Researcher: The target is an HxlR family transcriptional regulator from Thermoactinomycetaceae: MNRCICPKFEAAIEVLAKKWTGLIIRVLMEKTCRFRDIREQIPQMSERMLAERLKELESNGILVRNVYPETPVRVEYELTDKGRSIEPILDEIQHWAERHL

The starting antibody Fv is: VH: EVQLVESGGGLVQPKGSLKLSCATSGFIVSLNSFHWVRQAPGKDLEWVARIRSRRKKYATYYAASVKDRITISRDDSQSMLYLEMNSLRSEDTAMYYCVRELGLSKYYGLDFWGQGTTLTVSS VL: EIQMTQTTSSLSASLGDRVTISCRASQDIKKKLNWYQQQPDGAVKLLIYYTSNLYSGVPSRFSGSGSGTDYSLTITNLEQEDIATYFCQQYNEKSSTFGGGTKLEIK

Computed backbone of the complex, before any changes:
């Protein structure tokens, strides 16, 4: 099997390079949020897009959706340990962007 | 919901000093940059100052007309922004708005404005 | 410092009309231009950012265009609520300037 193009690297890029994904992760690194909290932090992102990205990130194990049996029910999104491990990657992207963009 | 509430305006003598405050709520304040924008009675909007987010190390920028007399600052732990003004002149009479910059993007739109607080410099 | 000129200071139009408000920069601002609406009571709202992006919750009858030094805001199907003053704003990392505003009245 040829290992010059790593399937795991391709999978990581497909997740991390999607529009809004980096910003959503940045918000959740500051604190666990409800859907609305993320929307108010990134108002240029549509509700449909946010819902889609959160579902993708959950299915990739980057965040979890926590449901608390309160009145009314409280739903929060929280980074997993896997999700938090993305932080150094975002920091390096930020450093590169500050120098070249 | 996002809110910005200015306070601390009032009547001040020429060459006096005043510190305006802005209480923020409903969002993660450390992720945003903020501005002060003023408008003299019947006049245009005038940008005054900008303070960047925590990730941008709170860098500050000022309009040339106010640079040596005005200091913008913030305290993220208390969700407060400040505008300290010294050596006040009659030209500084205006409504002062505390303003949130559209965050987490390369676009610097000013998406939430407070109701403003009025500073009047007597002459 | 970059100067922003809105040569039309006031504009009258009828309900249902289409109007275009112009803004000119003293130098190329590379589409780094926003549009704001100020209500008669003083309240200010972001309409358009980066020349043509509609801010969340703003009616689609608002649109923006332009490049280089020449920019415009277009409002279609004017409504009573559109009575306001409209400001353009250029920005960069270090500074920002607003245009002089265009007051829109419904006749």
């Amino acid at each position: 099997m040829n290992r010059c193009i790593c399937p795991k690297f391709e999978a990581a890029i497909e997740v991390l390079a999607k529009k809004w994904t980096g910003l959503i992760i940045r918000v959740l690194m500051e604190k666990t949020c409800r859907f609305r909290d993320i929307r108010e932090q990134i108002p240029q992102m549509s509700e449909r897009m946010l819902a889609e990205r959160l579902k993708e990130l959950e299915s990739n194990g980057i965040l979890v959706r926590n449901v608390y049996p309160e009145t009314p029910v409280r739903v929060e999104y929280e980074l997993t340990d896997k999700g938090r491990s993305i932080e150094p990657i975002l920091d390096e992207i930020q450093h590169w962007a500050e120098r070249h963009l | 919901e996002v809110q910005l509430v200015e306070s601390g305006g009032g009547l001040v003598q020429p060459k006096g000093s005043l510190k305006l405050s802005c209480a923020t709520s409903g969002f993660i304040v450390s992720l945003n940059s903020f501005h002060w924008v003023r408008q003299a009675p019947g006049k245009d909007l005038e940008w005054v100052a900008r303070i960047r987010s925590r990730r941008k190390k709170y860098a500050t920028y000022y309009a040339a007309s106010v640079k040596d007399r005005i200091t913008i600052s913030r305290d993220d732990s208390q969700s407060m922004l400040y505008l300290e003004m010294n050596s006040l002149r009659s030209e500084d009479t205006a409504m002062y708005y505390c303003v949130r910059e559209l965050g987490l993007s390369k676009y610097y739109g000013l998406d939430f404005w407070g109701q403003g607080t009025t500073l009047t410099v007597s002459s | 410092e970059i100067q922003m000129t809105q040569t039309t200071s006031s504009l009258s139009a009828s309900l249902g009309d289409r109007v275009t408000i112009s803004c000119r920069a003293s130098q190329d601002i590379k589409k780094k231009l926003n549009w704001y609406q100020q209500q008669p009571d003083g309240a200010v709202k972001l309409l358009i950012y980066y020349t043509s992006n509609l801010y969340s919750g703003v009616p689609s009858r608002f649109s923006g265009s332009g490049s280089g030094t020449d920019y415009s805001l277009t409002i279609t199907n004017l409504e009573q609520e559109d009575i306001a003053t409209y400001f353009c704003q250029q920005y960069n990392e270090k500074s920002s300037t607003f245009g002089g505003g265009t007051k829109l009245e419904i006749k």

Modeller: All structures and binding effects here are computed rather than measured, and may be mistaken.

Researcher: I number each chain sequentially, marking the binder's heavy and light chains H: and L: and leaving target residues unprefixed. What happens with H:I28L and H:R55I?

Modeller: H:Ile28, in CDR-H1, rests against Glu30, Lys31 and Gln41, with a backbone hydrogen bond to Gln41. H:Arg55, in CDR-H2, lies against the like-charged Arg26. The candidate underperforms the starting design, our reference, by a wide margin in silico. No reliable pose emerges. Any relief of charge repulsion seems insufficient, though either substitution could be responsible.

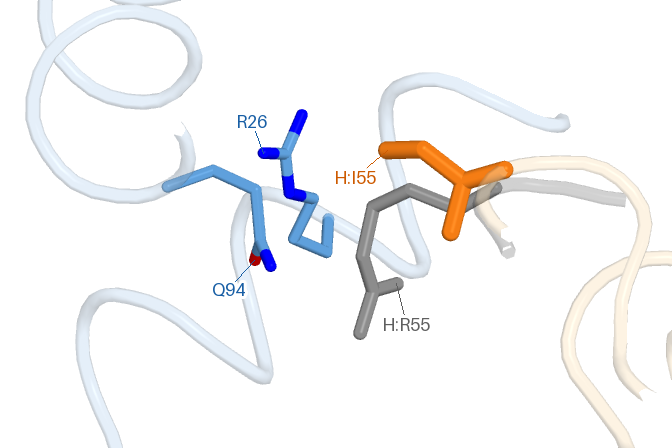
H:R55I overlaid on the reference pose near Arg26 and Gln94, with the old side chain gray, the new one orange and target residues blue. Each close-up shows one of several predicted models, with close polar atoms joined by dashes; only those that persist from model to model count as bonds in the text.

Researcher: And H:I28S alone?

Modeller: This replaces the same isoleucine against Glu30, Lys31 and Gln41. In silico it greatly underperforms the reference, and its placement is uncertain. Serine is probably too small and polar to cover the aliphatic parts of those side chains.

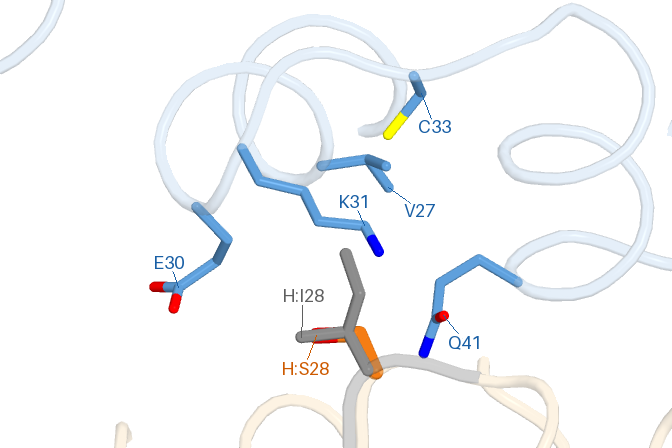
H:I28S overlaid on the reference pose, with Glu30, Lys31 and Gln41.

Researcher: What about H:G26N with H:L31Y?

Modeller: Both are in CDR-H1, where H:Gly26 grazes Glu40 and H:Leu31 nestles against Val27, Glu30 and Gln41. The pair underperforms severely in silico, leaving no trustworthy contacts. Tyrosine may be too bulky, or the loop may need glycine's flexibility.

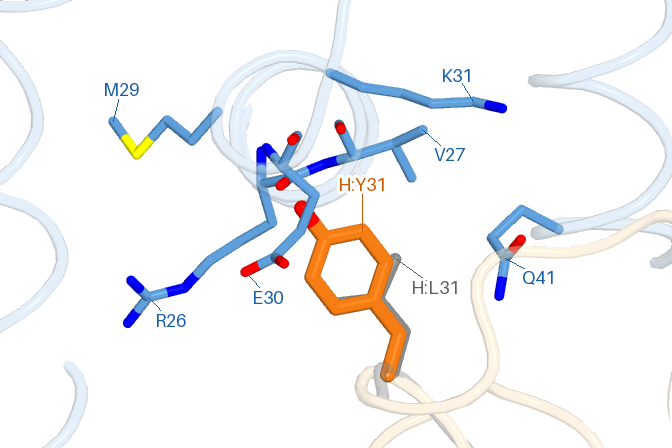
H:L31Y overlaid on the reference pose near Val27, Glu30 and Gln41.

Researcher: How do H:L31I and L:Y49I fare?

Modeller: The leucine contacts Val27, Glu30 and Gln41, while the framework residue L:Tyr49 only brushes Gln44. This candidate also underperforms heavily in silico, without a dependable pose. Isoleucine branches closer to the backbone than leucine and might fit poorly, but the light-chain substitution clouds that reading.

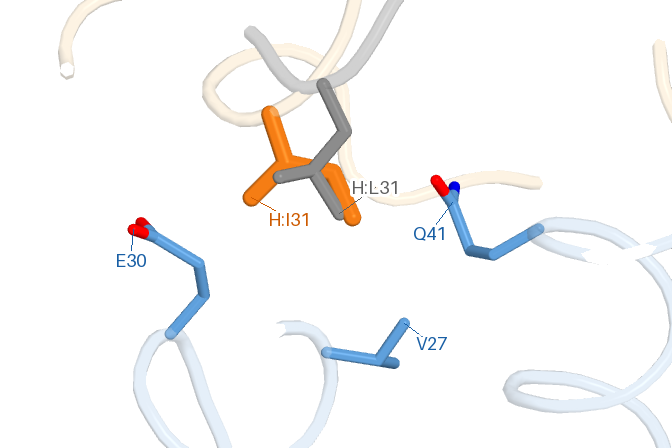
H:L31I with Val27, Glu30 and Gln41.

Researcher: What of H:N32R plus H:L104F?

Modeller: H:Asn32 in CDR-H1 hydrogen-bonds to Gln41, and H:Leu104 in CDR-H3 meets the hydrophobic Leu23 and Ile42. In silico, the combination strongly underperforms. Its binding mode is unresolved; both replacements are larger, so either could crowd the interface.

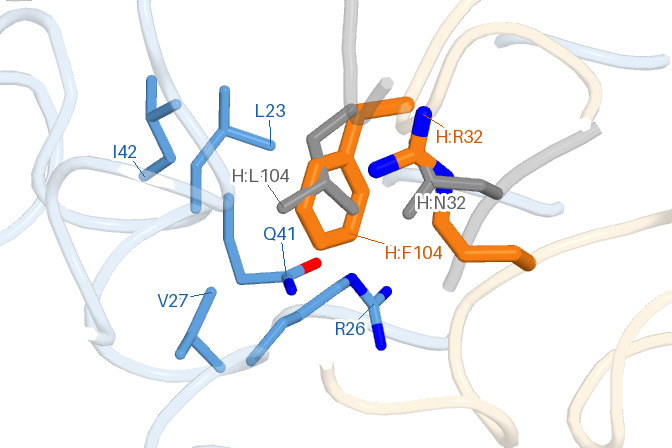
H:L104F and H:N32R near Leu23, Gln41 and Ile42.

Researcher: And H:L31P with H:R54N?

Modeller: Besides the leucine beside Val27, this replaces H:Arg54 in CDR-H2, which forms a salt bridge with Glu30. It underperforms by far in silico, with no convincing placement. Proline could distort CDR-H1, and neutral asparagine cannot supply the salt bridge.

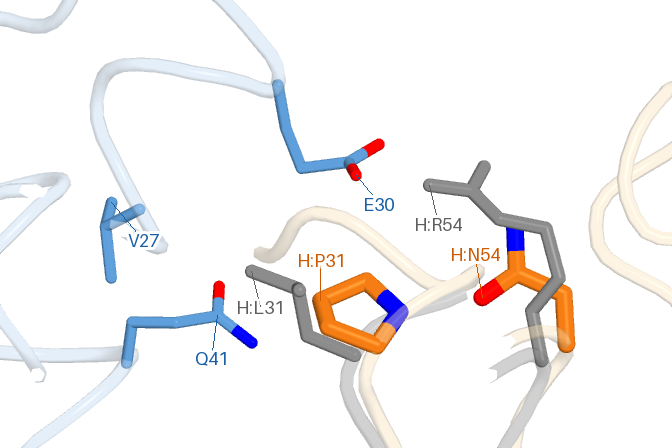
H:L31P and H:R54N overlaid on the reference pose, with Val27, Glu30 and Gln41.

Researcher: What do H:G26D and H:L104R do?

Modeller: The glycine skims Glu40, and the leucine sits against Leu23 and Ile42. The candidate sharply underperforms in silico, and its contacts cannot be assigned. Aspartate may repel Glu40, or arginine may pay for bringing charge onto a hydrophobic patch.

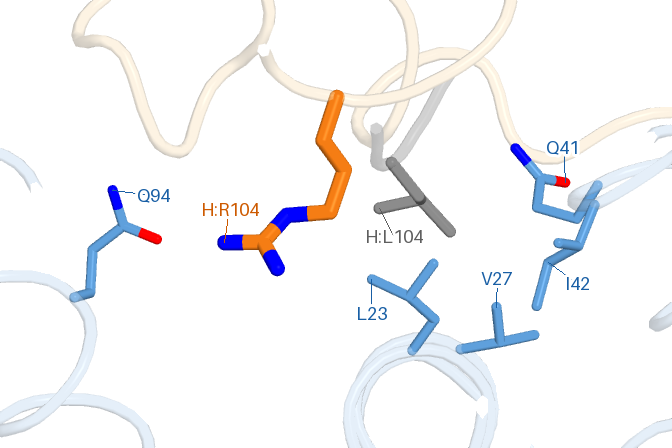
H:L104R overlaid on the reference pose near Leu23, Val27 and Ile42.

Researcher: How about H:G103L with L:S56L?

Modeller: H:Gly103 in CDR-H3 lightly touches Gln41 and Gln44, as L:Ser56 in CDR-L2 does Arg39 and Pro43. This candidate outperforms the reference in silico and takes its place. H:Leu103 settles against Leu23 and Gln41, and L:Leu56 against Pro43, Gln44 and Ser46. Both plausibly bury surface that the small residues leave open, though their contributions cannot be separated.

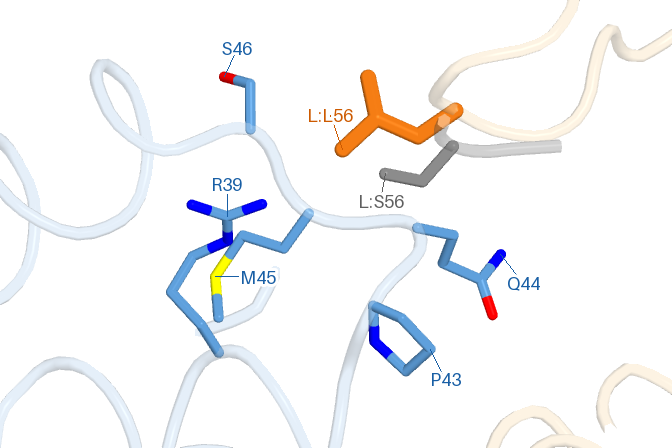
L:S56L with Arg39, Pro43, Gln44, Met45 and Ser46.

Researcher: With those leucines kept, what follows from H:I28R and H:R55W?

Modeller: H:Ile28 still meets Glu30, Lys31 and Gln41. In this reference H:Arg55, although beside Arg26, also forms salt bridges with Glu87 and Asp91. The pair greatly underperforms in silico and yields no reliable pose. Losing either those bridges or the isoleucine's fit could explain it.

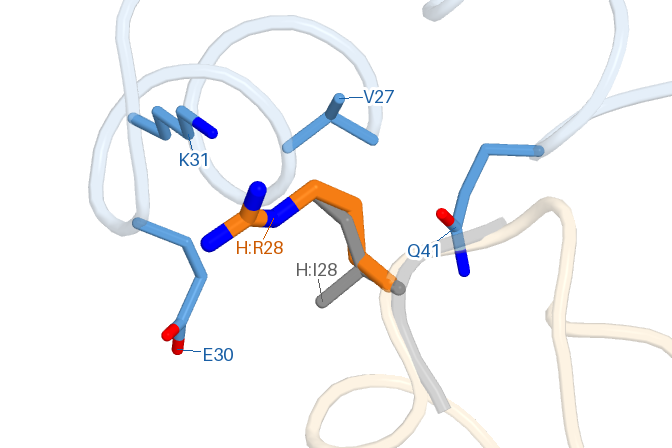
H:I28R with Val27, Glu30, Lys31 and Gln41.

Researcher: And H:I28Y by itself?

Modeller: Only the isoleucine on Glu30, Lys31 and Gln41 changes. In silico the candidate underperforms by a large margin, with its position on the target unclear. Since serine also loses, the site probably prefers a medium-sized aliphatic shape.

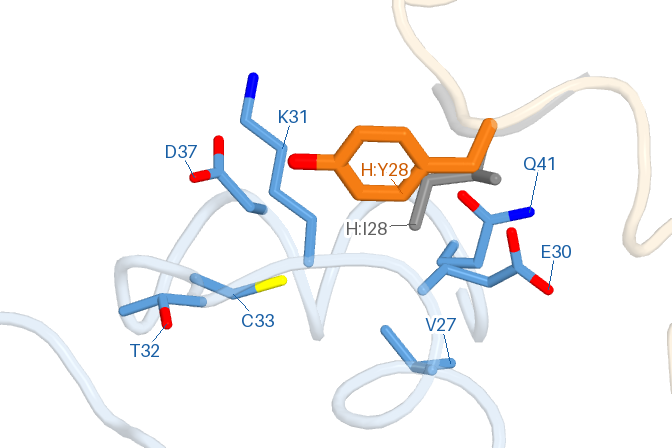
H:I28Y near Glu30, Lys31, Asp37 and Gln41.

Researcher: What does H:L31R do?

Modeller: It replaces the leucine lying on Val27, Glu30 and Gln41, and underperforms drastically in silico. There is no dependable structure to inspect, but burying charge beside Val27 and near Arg26 may cost more than Glu30 can repay.

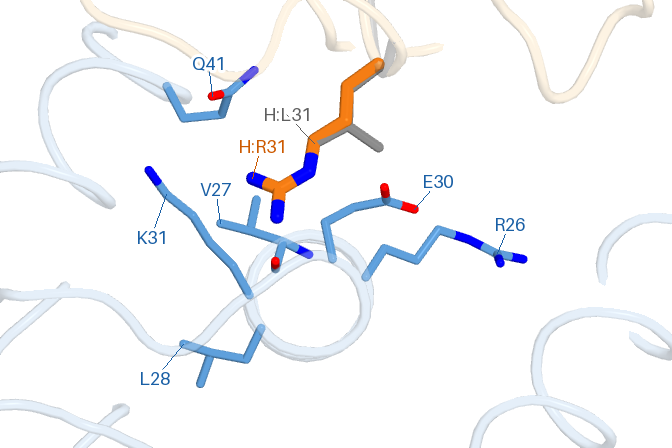
H:L31R overlaid on the reference pose near Arg26, Val27, Glu30 and Gln41.

Researcher: And H:L31M?

Modeller: The same leucine contacts are at stake. Methionine outperforms leucine in silico, giving a new reference. It keeps Val27, Glu30 and Gln41 and reaches Arg26, while elsewhere H:Val2 loses its contact with Glu40. An unbranched, flexible chain that stays uncharged seems to follow this surface better.

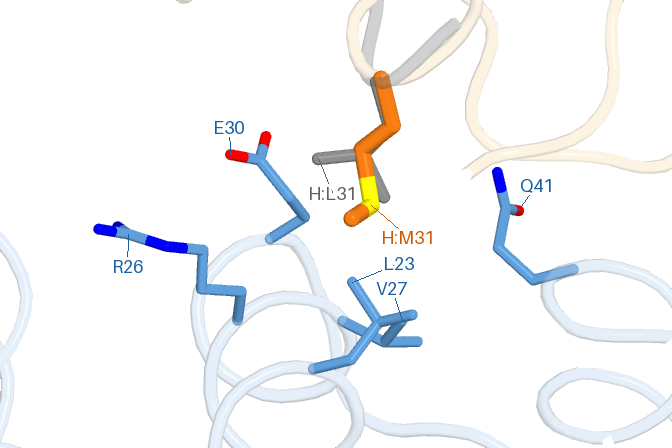
H:L31M with Leu23, Arg26, Val27, Glu30 and Gln41.

Researcher: What about H:S30R with L:Y49Q?

Modeller: In the current reference, H:Ser30 in CDR-H1 just grazes Glu30, and L:Tyr49 leans on Gln44. In silico the candidate outperforms it, so both substitutions carry forward. H:Arg30 lies along Glu30, forming a salt bridge and a hydrogen bond to its backbone, whereas L:Gln49 makes no lasting contact. H:Val2 regains Glu40 and L:Tyr55 gains Gln44, but H:Leu102 leaves Gln44 and H:Leu104 loses its packing against Trp20 and Leu23. The charge pairing is a plausible benefit, although this candidate does not isolate it.

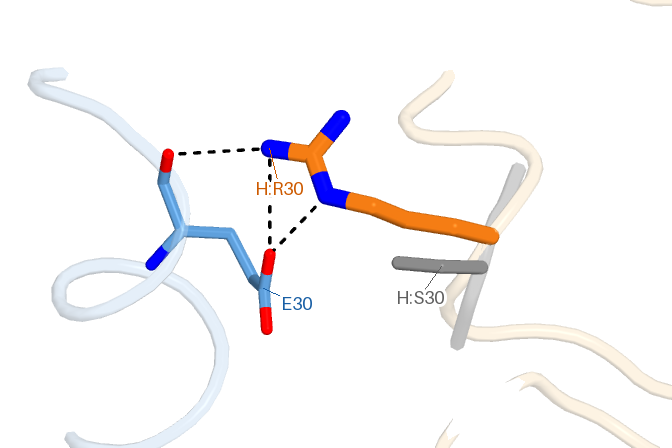
H:S30R with Glu30.

Researcher: How does H:L104I compare?

Modeller: H:Leu104 now only brushes Leu23. The candidate matches the reference in silico, more or less, and leucine stays. Isoleucine has no persistent target contact, so this swap probably has little to gain or lose.

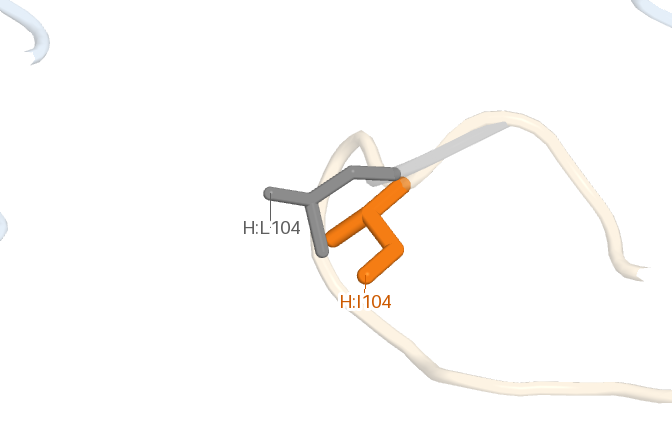
H:L104I, with no target residue close enough to draw.

Researcher: And H:F27S with H:R30A?

Modeller: H:Phe27 in CDR-H1 touches Gln41 lightly, while H:Arg30 holds Glu30 by side chain and backbone. Together the substitutions underperform heavily in silico. H:Ser27 still skims Gln41, but H:Ala30 has no stable contact. Losing the Glu30 interactions is a likely cause, though the phenylalanine might also support the loop's shape.

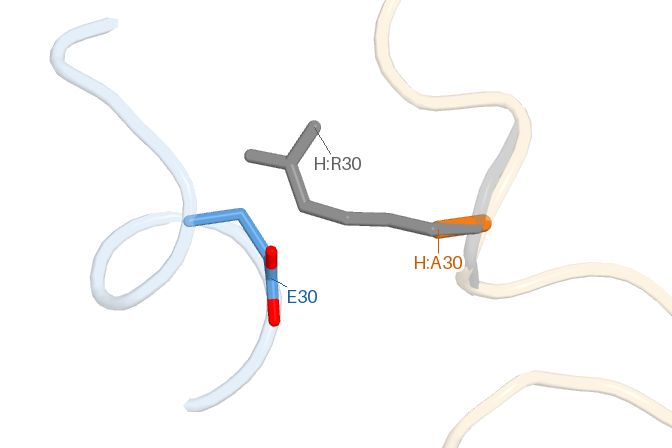
H:R30A with Glu30.

Researcher: Which design comes out best overall?

Modeller: The one carrying H:S30R, H:L31M, H:G103L, L:Y49Q and L:S56L. It far outperforms the start in silico, and its interface is predicted with confidence: VH: EVQLVESGGGLVQPKGSLKLSCATSGFIVRMNSFHWVRQAPGKDLEWVARIRSRRKKYATYYAASVKDRITISRDDSQSMLYLEMNSLRSEDTAMYYCVRELLLSKYYGLDFWGQGTTLTVSS VL: EIQMTQTTSSLSASLGDRVTISCRASQDIKKKLNWYQQQPDGAVKLLIQYTSNLYLGVPSRFSGSGSGTDYSLTITNLEQEDIATYFCQQYNEKSSTFGGGTKLEIK

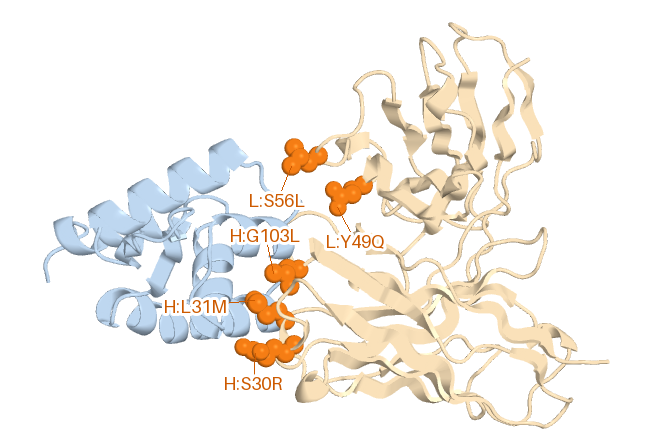
The whole final complex, with the target pale blue, the binder pale orange and side chains that differ from the start as orange spheres.

Researcher: What does this target want from a binder?

Modeller: The predictions favor a closely fitted CDR-H1 over Val27, Glu30, Lys31 and Gln41: aliphatic H:Ile28, flexible and nonpolar H:Met31, and H:Asn32 hydrogen-bonding to Gln41. They favor positive side chains facing the target's acids, with H:Arg30 and H:Arg54 at Glu30, H:Arg55 at Glu87 and Asp91, and H:Lys56 at Glu98. Hydrophobic packing extends the modelled interface through H:Leu103 on Leu23, H:Leu102 on Pro43, L:Tyr55 on Gln44 and L:Leu56 on Ser46.

They disfavor small polar or bulky aromatic replacements for H:Ile28, and arginine in place of H:Met31. Removing the interface arginines or replacing H:Gly26 also looks risky, although that evidence comes only from paired substitutions.